# Nanobody design against a Clostridium rhodanese domain

This site on a rhodanese domain-containing protein from Clostridium poses a mixed chemical problem. Its helices expose methionine, leucine and tyrosine right beside charged side chains and polar loops, so a binder must cover a greasy surface while compensating the polar groups it takes away from water.

Target sequence: MSMGKISAEELRRKMDGNEKLVILDLRDEQAYREGHIEGAILISLSDISHDIEDIVQNKDETVCVYCYSGNKSARAAMMLEYLDYSNVCDLGGITNWSYDLKK

Starting nanobody: EVQLVESGGGLVQPGRSLTLSCAASGFTLEHYTVTWYRQAPGKQRELVAFIVGDLPVYADSVKGRFTISRDNAKNSIYLQMNSLRPEDTALYYCAALDDSISLDGTDYDYWGQGTQVTVSS

Predicted starting complex, target first:
Amino acid sequence: MSMGKISAEELRRKMDGNEKLVILDLRDEQAYREGHIEGAILISLSDISHDIEDIVQNKDETVCVYCYSGNKSARAAMMLEYLDYSNVCDLGGITNWSYDLKK
Amino acid sequence: EVQLVESGGGLVQPGRSLTLSCAASGFTLEHYTVTWYRQAPGKQRELVAFIVGDLPVYADSVKGRFTISRDNAKNSIYLQMNSLRPEDTALYYCAALDDSISLDGTDYDYWGQGTQVTVSS
Repeated sequence: MSMGKISAEELRRKMDGNEKLVILDLRDEQAYREGHIEGAILISLSDISHDIEDIVQNKDETVCVYCYSGNKSARAAMMLEYLDYSNVCDLGGITNWSYDLKK
Repeated sequence: EVQLVESGGGLVQPGRSLTLSCAASGFTLEHYTVTWYRQAPGKQRELVAFIVGDLPVYADSVKGRFTISRDNAKNSIYLQMNSLRPEDTALYYCAALDDSISLDGTDYDYWGQGTQVTVSS
């Protein structure tokens, strides 16, 4: 089911519950290497239309997006919905994430 | 001088069409994400449409009526607005962001000043 915004707590619950989901990190490579949400795949906004179908072949799969402050993730969510992804979640900025990060 | 300028607004009757343009000078729009926003008095700013490369994306309220397009030869982005309704009345403005600049994307690199669209009988 399509959801718009998602809280860090809800995303954490989905991860802890082993829900099948894909997390996209829209920041740059340096920020990603300094710390990212576990399992997140780095992708730029401009690459979504070219690459997303290779990353997430099932368009009913949950796709969560985040960036640094929420501006790019909001647009990414709209792009994914336009591309017929039916279950898109926008965390907003990584500054909303209070849990551990991976390097 | 570096700037982003909208044009094409005006007063039109419901059901008619307008084409807005968003033209850049002093920089090249080709690799920028360009977003059209609108804001009516007393309402929150609303995203209308944006284009990343050649991929257009629309808000539900305008799907099927508005078309965004990129013309790199004219360094411009257009918003064709068909079947206009009174609720489309707003100040329309464009903003450009270079997606390769990722860090603090809380603001666009360039903003236009806006062009007024008024749809009324």

Residues are numbered sequentially along each chain, not by an antibody scheme. All structures and outcomes here are computed predictions, untested by experiment.

At the start, the binder's framework Leu47 and CDR2 residues Phe50, Val52, Leu55 and Val57 cover a helical face that includes target Leu45, Met78, Met79 and Tyr82. CDR3 reaches target Asp28, Leu45, Lys72 and Arg75. Each round makes one or more substitutions in the binder and compares the result with the running best.

## The CDR2 edge and the CDR3 loop

Round 1 makes Gly53→Arg in CDR2, and the design ranks higher, becoming the running best. Glycine has no steady contact. Arginine lies against target Ser46 and His50, hydrogen-bonds to His50 and the Ser46 backbone, and forms a salt bridge with Asp47. Its long, positive side chain appears well matched to this polar edge. Binder Leu55 also gains contact with target Leu83.

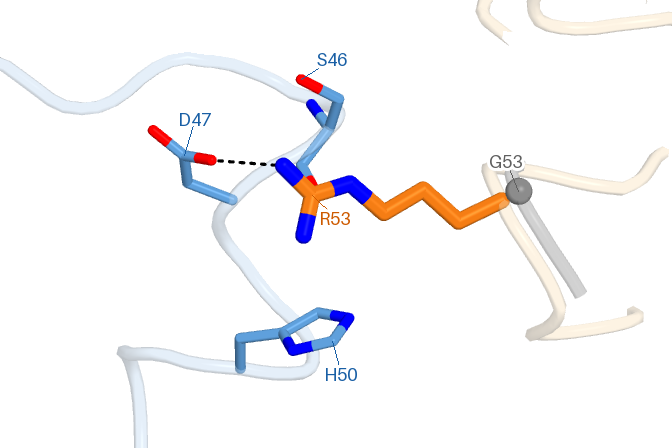
Gly53→Arg beside target Ser46, Asp47 and His50, with the old residue in gray, the new in orange and the target in blue. These views use one predicted model apiece and draw its polar contacts as dashes; the discussion ignores those that don't recur across predictions.

Round 2 combines Arg53→Thr with Leu97→Gln, Asp104→Val and Asp107→Ser in CDR3. It ranks lower and is dropped. Thr53 only grazes the edge, and Val104 loses the aspartate's hydrogen bonds to the target backbone from Ser69 to Lys72. Ser107 has no steady partner, while Gln97 gains a hydrogen bond to target Arg75. The lost polar contacts may outweigh that gain, but no single substitution can be blamed.

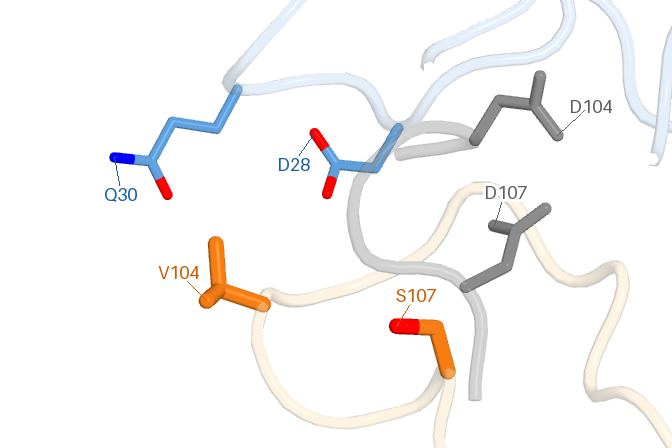
Asp104→Val and Asp107→Ser with target Asp28 and Gln30, the old binder laid onto the new pose.

In round 3, Val52→Ile and Leu55→Pro in CDR2 join Leu103→Trp and Gly105→Glu in CDR3, and the variant ranks far lower. In the running best, Val52 rests on target Leu45, Ser46 and Met79, and binder Leu55 on target Ser49, Met79, Tyr82 and Leu83. The variant cannot be placed reliably, so its contacts are unknown. Proline might distort CDR2, or the larger side chains might crowd CDR3.

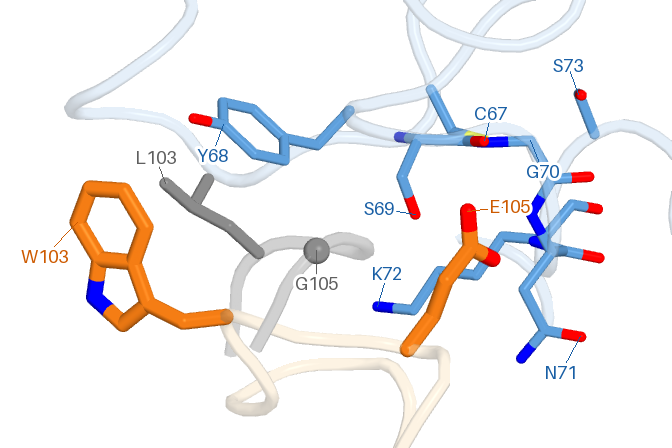
Gly105→Glu and Leu103→Trp with target Cys67 through Ser73, the variant laid onto the earlier design's pose.

## Around target Leu45, Lys72 and Arg75

Round 4 tries Asp99→Thr in CDR3, which ranks lower. Binder Asp99 has a backbone hydrogen bond with target Lys72, whereas threonine merely brushes target Ser46. A side chain that branches close to the backbone may favor a different loop shape.

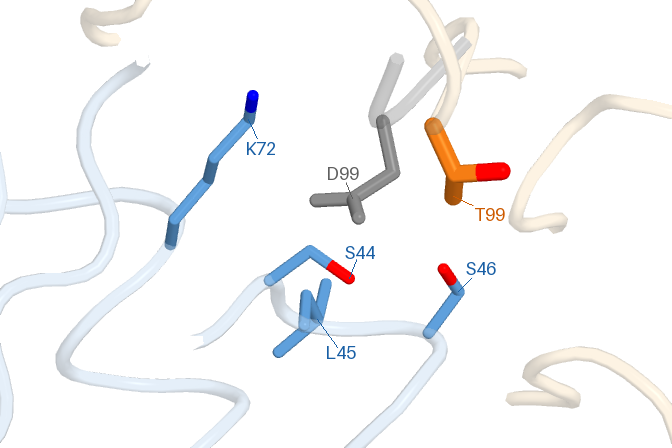
Asp99→Thr with target Ser44, Leu45, Ser46 and Lys72.

With Thr35→Met in CDR1, round 5 ranks below the running best. Threonine scarcely reaches target Arg75, and methionine packs against it. Binder Asp99 gains packing on target Lys72, while binder Leu55 leaves target Leu83. Added nonpolar bulk may be a poor partner for the charged arginine.

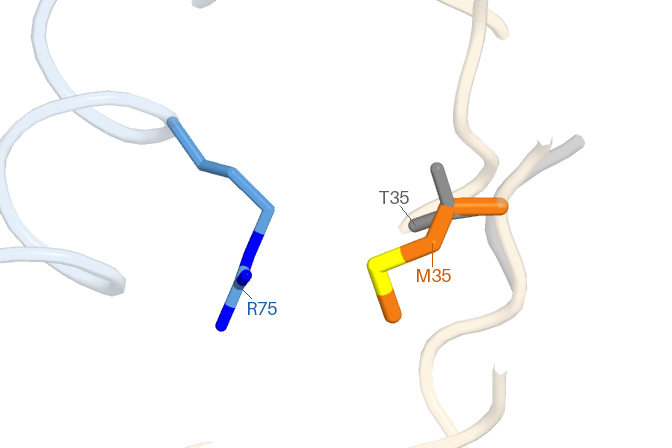
Thr35→Met beside target Arg75.

Round 6 makes Asp99→Val, and the result ranks lower. Valine packs against target Leu45 but lacks the backbone hydrogen bond with Lys72. CDR3 gains contacts elsewhere, while CDR2 loses packing on target Ser49, His50 and Met79. Valine and threonine are both branched and uncharged, so either shape or lost charge could explain the two results.

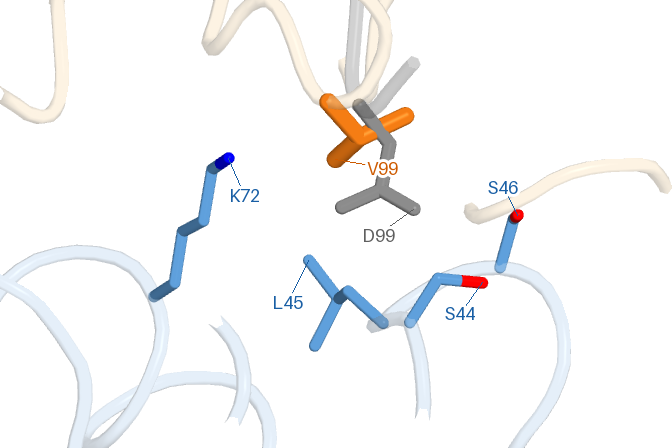
Asp99→Val with target Ser44, Leu45, Ser46 and Lys72.

## CDR2 and the target's Ser46 helix

Round 7 brings together Arg53→Thr, Pro56→Glu and Val57→Phe in CDR2 and Asp104→Leu in CDR3. The combination ranks lower. Thr53, Glu56 and Leu104 make no steady contact, so the arginine's and aspartate's hydrogen bonds are gone. Position 57 shifts from target Met78 and Met79 to Met79 and Tyr82, both of which binder Leu55 loses. Phenylalanine may displace its neighbor, though its effect is not isolated.

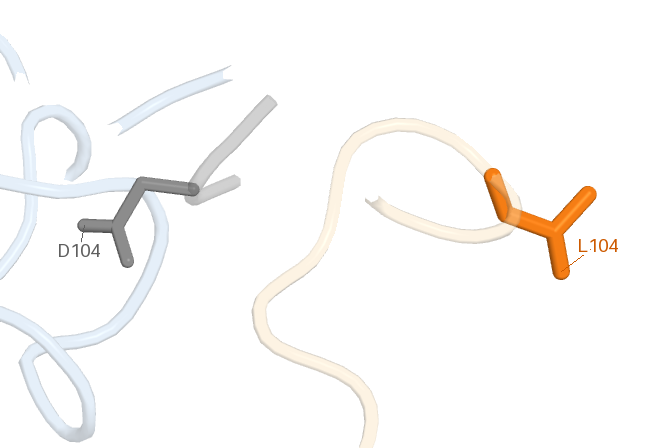
Asp104→Leu, the old binder laid onto the new pose, with no target residue close enough to draw.

Arg53→Lys, in round 8, ranks lower. Lysine keeps the salt bridge to target Asp47 and both the packing and the backbone hydrogen bond at Ser46, but it loses His50. Binder Leu55 also leaves target Ser49. Positive charge alone seems insufficient, since arginine's flat guanidinium group can engage more partners at once.

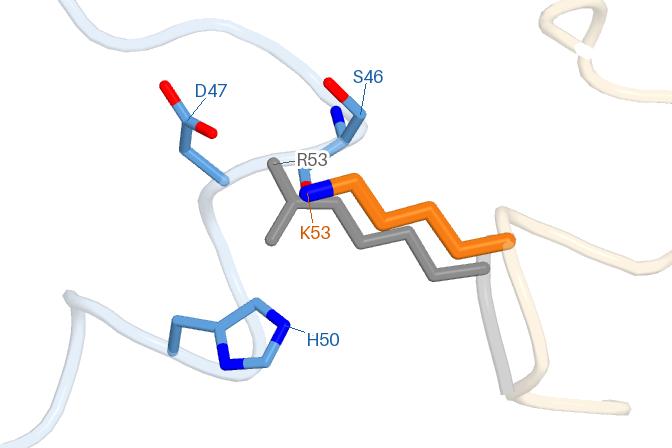
Arg53→Lys with target Ser46, Asp47 and His50.

Round 9 tests Arg53→Tyr, and this too ranks lower. The ring still lies against target Ser46 and His50, but the hydrogen bonds and the salt bridge to Asp47 disappear. Covering this edge apparently does not replace pairing with its polar groups.

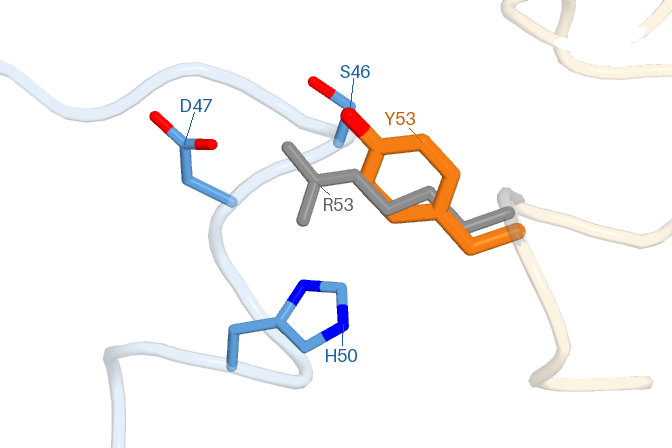
Arg53→Tyr with target Ser46, Asp47 and His50.

In round 10, Arg53→Asn gives a lower-ranking design. Of arginine's contacts, the short, neutral amide retains only the hydrogen bond to the target Ser46 backbone. The series suggests that reach, charge and hydrogen bonding matter together, and binder Arg53 stays.

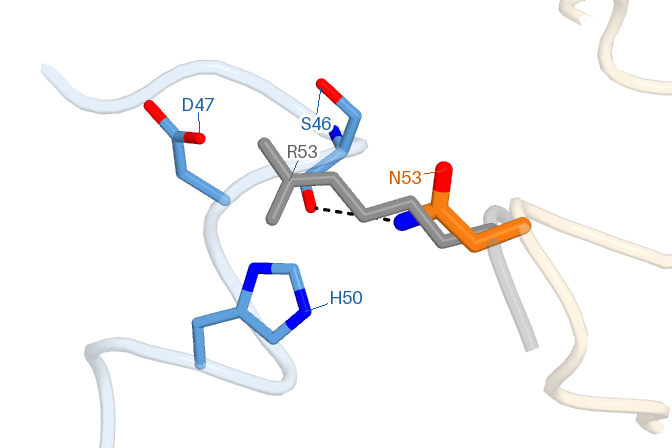
Arg53→Asn with target Ser46, Asp47 and His50.

## The target's polar loops and methionine patch

Round 11 makes Asp104→Gly in CDR3. It ranks higher and becomes the running best. Aspartate packs against target Cys67, Tyr68 and Lys72 and hydrogen-bonds to the backbone from Ser69 to Lys72, and glycine keeps none of this. Elsewhere, binder Thr33 gains packing on target Leu45 and binder Leu47 on target Arg75, and binder Asp107 gains a backbone hydrogen bond with target Asn71. Binder Leu55 loses target Ser49 and Leu83.

Glycine's flexibility may let CDR3 settle differently. Valine and leucine were tried here only alongside other substitutions, so it is unclear whether simply removing the aspartate would suffice.

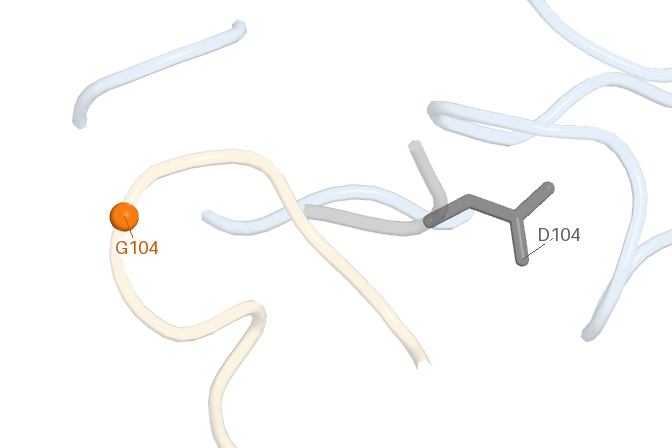
Asp104→Gly, the old binder laid onto the new pose, with no target residue close enough to draw.

Round 12 pairs Val57→Tyr in CDR2 with Ser102→Asn, Thr106→Phe and Asp109→His in CDR3, and ranks far lower. Binder Asp109 hydrogen-bonds to target Asn71 and forms a salt bridge with Arg75, whereas histidine only rests against Asn71. Position 57 moves from target Met78 to Met79 and Tyr82, and position 102 from target Asp28 to Tyr68. Position 106 remains marginal. The broken charge pair is a plausible cause among several.

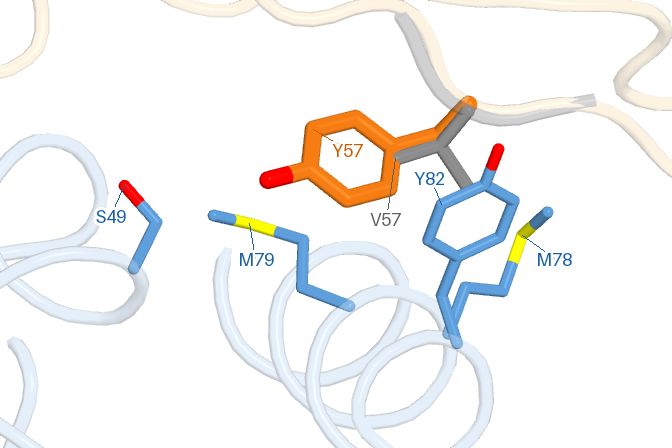
Val57→Tyr with target Ser49, Met78, Met79 and Tyr82.

Glu30→Arg, Asp54→Glu, Ser102→Thr and Leu103→Ser span all three CDRs in round 13, which ranks far lower. Positions 30 and 54 have no steady contact before or after. Thr102 loosens serine's packing on target Asp28, and binder Ser103 only skims the surface. Hydrogen bonds from binder Asp99 to target Ser46 and from binder Asp107 to target Asn71 vanish, suggesting a wider disturbance of CDR3.

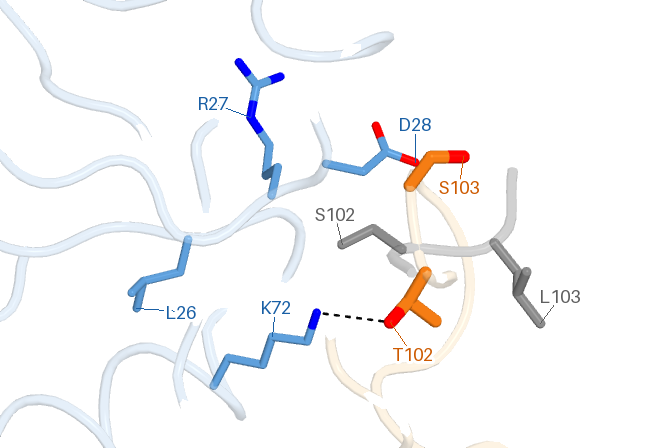
Ser102→Thr and Leu103→Ser with target Leu26, Arg27, Asp28 and Lys72.

Round 14 makes Ile101→Val in CDR3 and ranks about level, so the running best is unchanged. Isoleucine just grazes target Asp28 and Lys72, and valine has no steady contact. There seems to be little to lose by trimming this side chain.

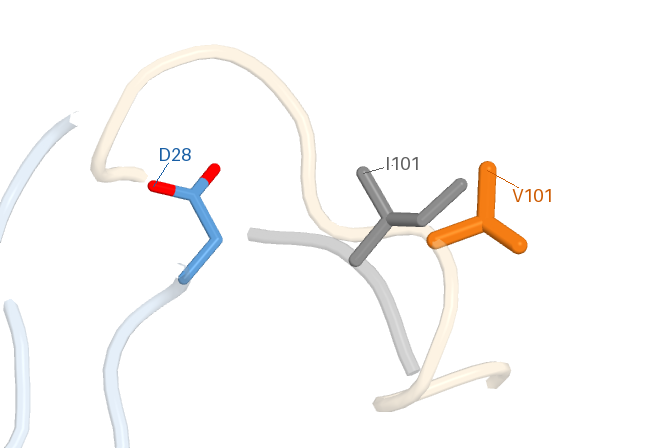
Ile101→Val near target Asp28.

Round 15 combines Glu30→Lys in CDR1, Val57→Ile in CDR2, and Ser100→Arg and Thr106→Ser in CDR3. The design ranks higher, and all four enter the running best. Where valine contacts only target Met78, isoleucine spans Met78, Met79 and Tyr82. The other new residues have no steady target contact. Fuller hydrophobic packing is the most visible explanation, but the binder also becomes more positive, and nothing separates these effects.

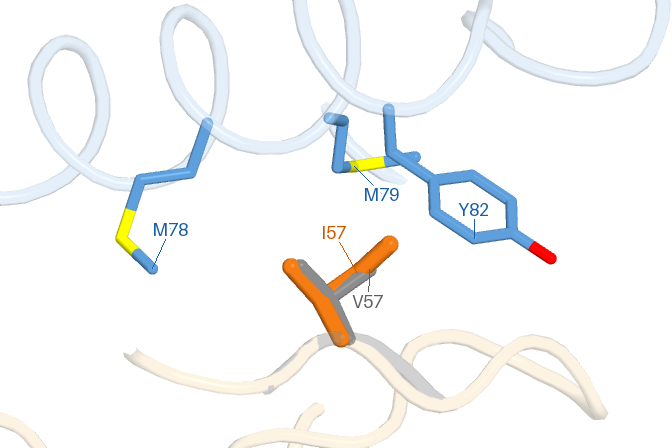
Val57→Ile with target Met78, Met79 and Tyr82.

## Around target Asp28, Asn71 and Arg75

Round 16 tests Ser102→Thr alone, and it ranks far lower. In the running best this serine no longer has a steady contact, and threonine only brushes target Asp28 and Lys72. These local contacts do not explain so large a fall. Binder Asp109 loses its hydrogen bond to target Asn71, so the added branch may act through the shape of CDR3.

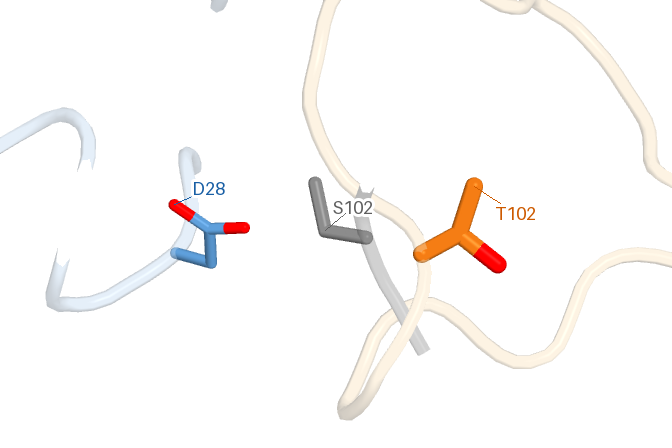
Ser102→Thr near target Asp28.

With Asp107→Tyr in CDR3, round 17 ranks far below the running best. Aspartate lies against target Tyr68, hydrogen-bonds to Ser69 and has a backbone hydrogen bond with Asn71. Tyrosine offers only packing on Asn71, and binder Asp109 loses its bonds to target Asn71 and Arg75. The ring is probably too bulky for this polar arrangement.

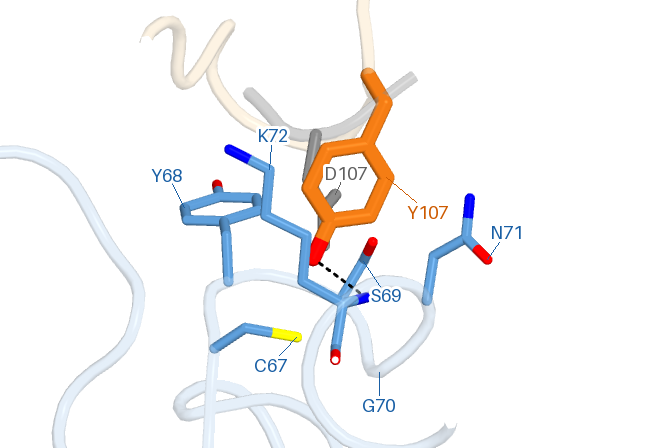
Asp107→Tyr with target Cys67 through Lys72.

Round 18 makes Thr35→Val in CDR1, and the variant ranks far lower. Threonine now hydrogen-bonds to target Arg75, while valine, similar in shape but without the hydroxyl, only packs there. Binder Tyr108 gains a hydrogen bond to that arginine, but binder Asp109 loses its salt bridge to it, and both Asp107 and Asp109 lose their bonds to target Asn71. As with methionine, a nonpolar side chain seems ill suited here.

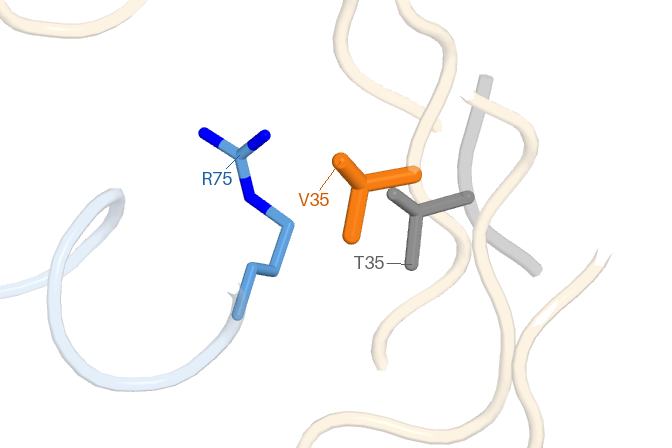
Thr35→Val beside target Arg75.

## The whole interface

The best design overall comes from round 15. It carries Glu30→Lys, Gly53→Arg, Val57→Ile, Ser100→Arg, Asp104→Gly and Thr106→Ser, ranks far higher than the start, and has a confidently predicted interface.

Final nanobody: EVQLVESGGGLVQPGRSLTLSCAASGFTLKHYTVTWYRQAPGKQRELVAFIVRDLPIYADSVKGRFTISRDNAKNSIYLQMNSLRPEDTALYYCAALDDRISLGGSDYDYWGQGTQVTVSS

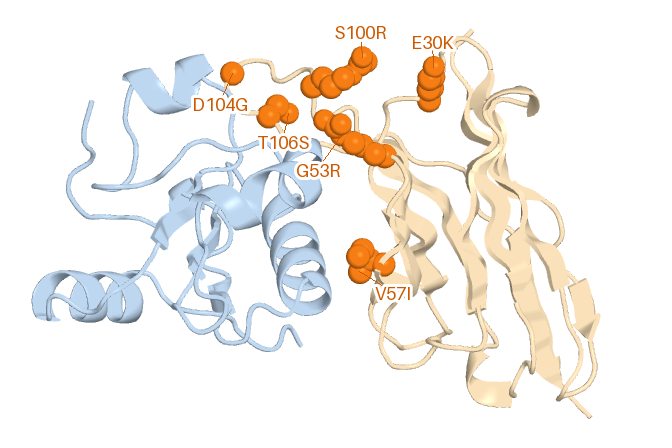
The final complex, with the target in pale blue, the binder in pale orange and side chains that differ from the start as orange spheres.

The predictions favor a hydrophobic center bordered by specific polar contacts. Binder Leu47, Phe50, Val52, Leu55 and Ile57 cover the patch formed by target Leu45, Met78, Met79 and Tyr82. An aliphatic residue looks preferable to an aromatic one at position 57, though that evidence comes only from combined substitutions. At the edge, binder position 53 favors arginine, which engages target Ser46, Asp47 and His50 together.

On the polar side, the predictions favor short hydrogen-bonding residues. Binder Asp99 pairs with target Leu45 and Ser46, binder Asp107 with target Ser69 and Asn71, binder Asp109 with target Asn71 and Arg75, and binder Thr35 with target Arg75. Binder Gly104 and Ser102 are favored despite having no steady contact, probably for the loop shape they allow.

The changes to avoid in the binder, on these predictions, are nonpolar residues at 35, threonine or valine at 99, threonine at 102, a bulky ring at 107 and replacement of Arg53. Several of the largest falls share the loss of the hydrogen bond between binder Asp109 and target Asn71, so the predictions favor designs that keep it intact.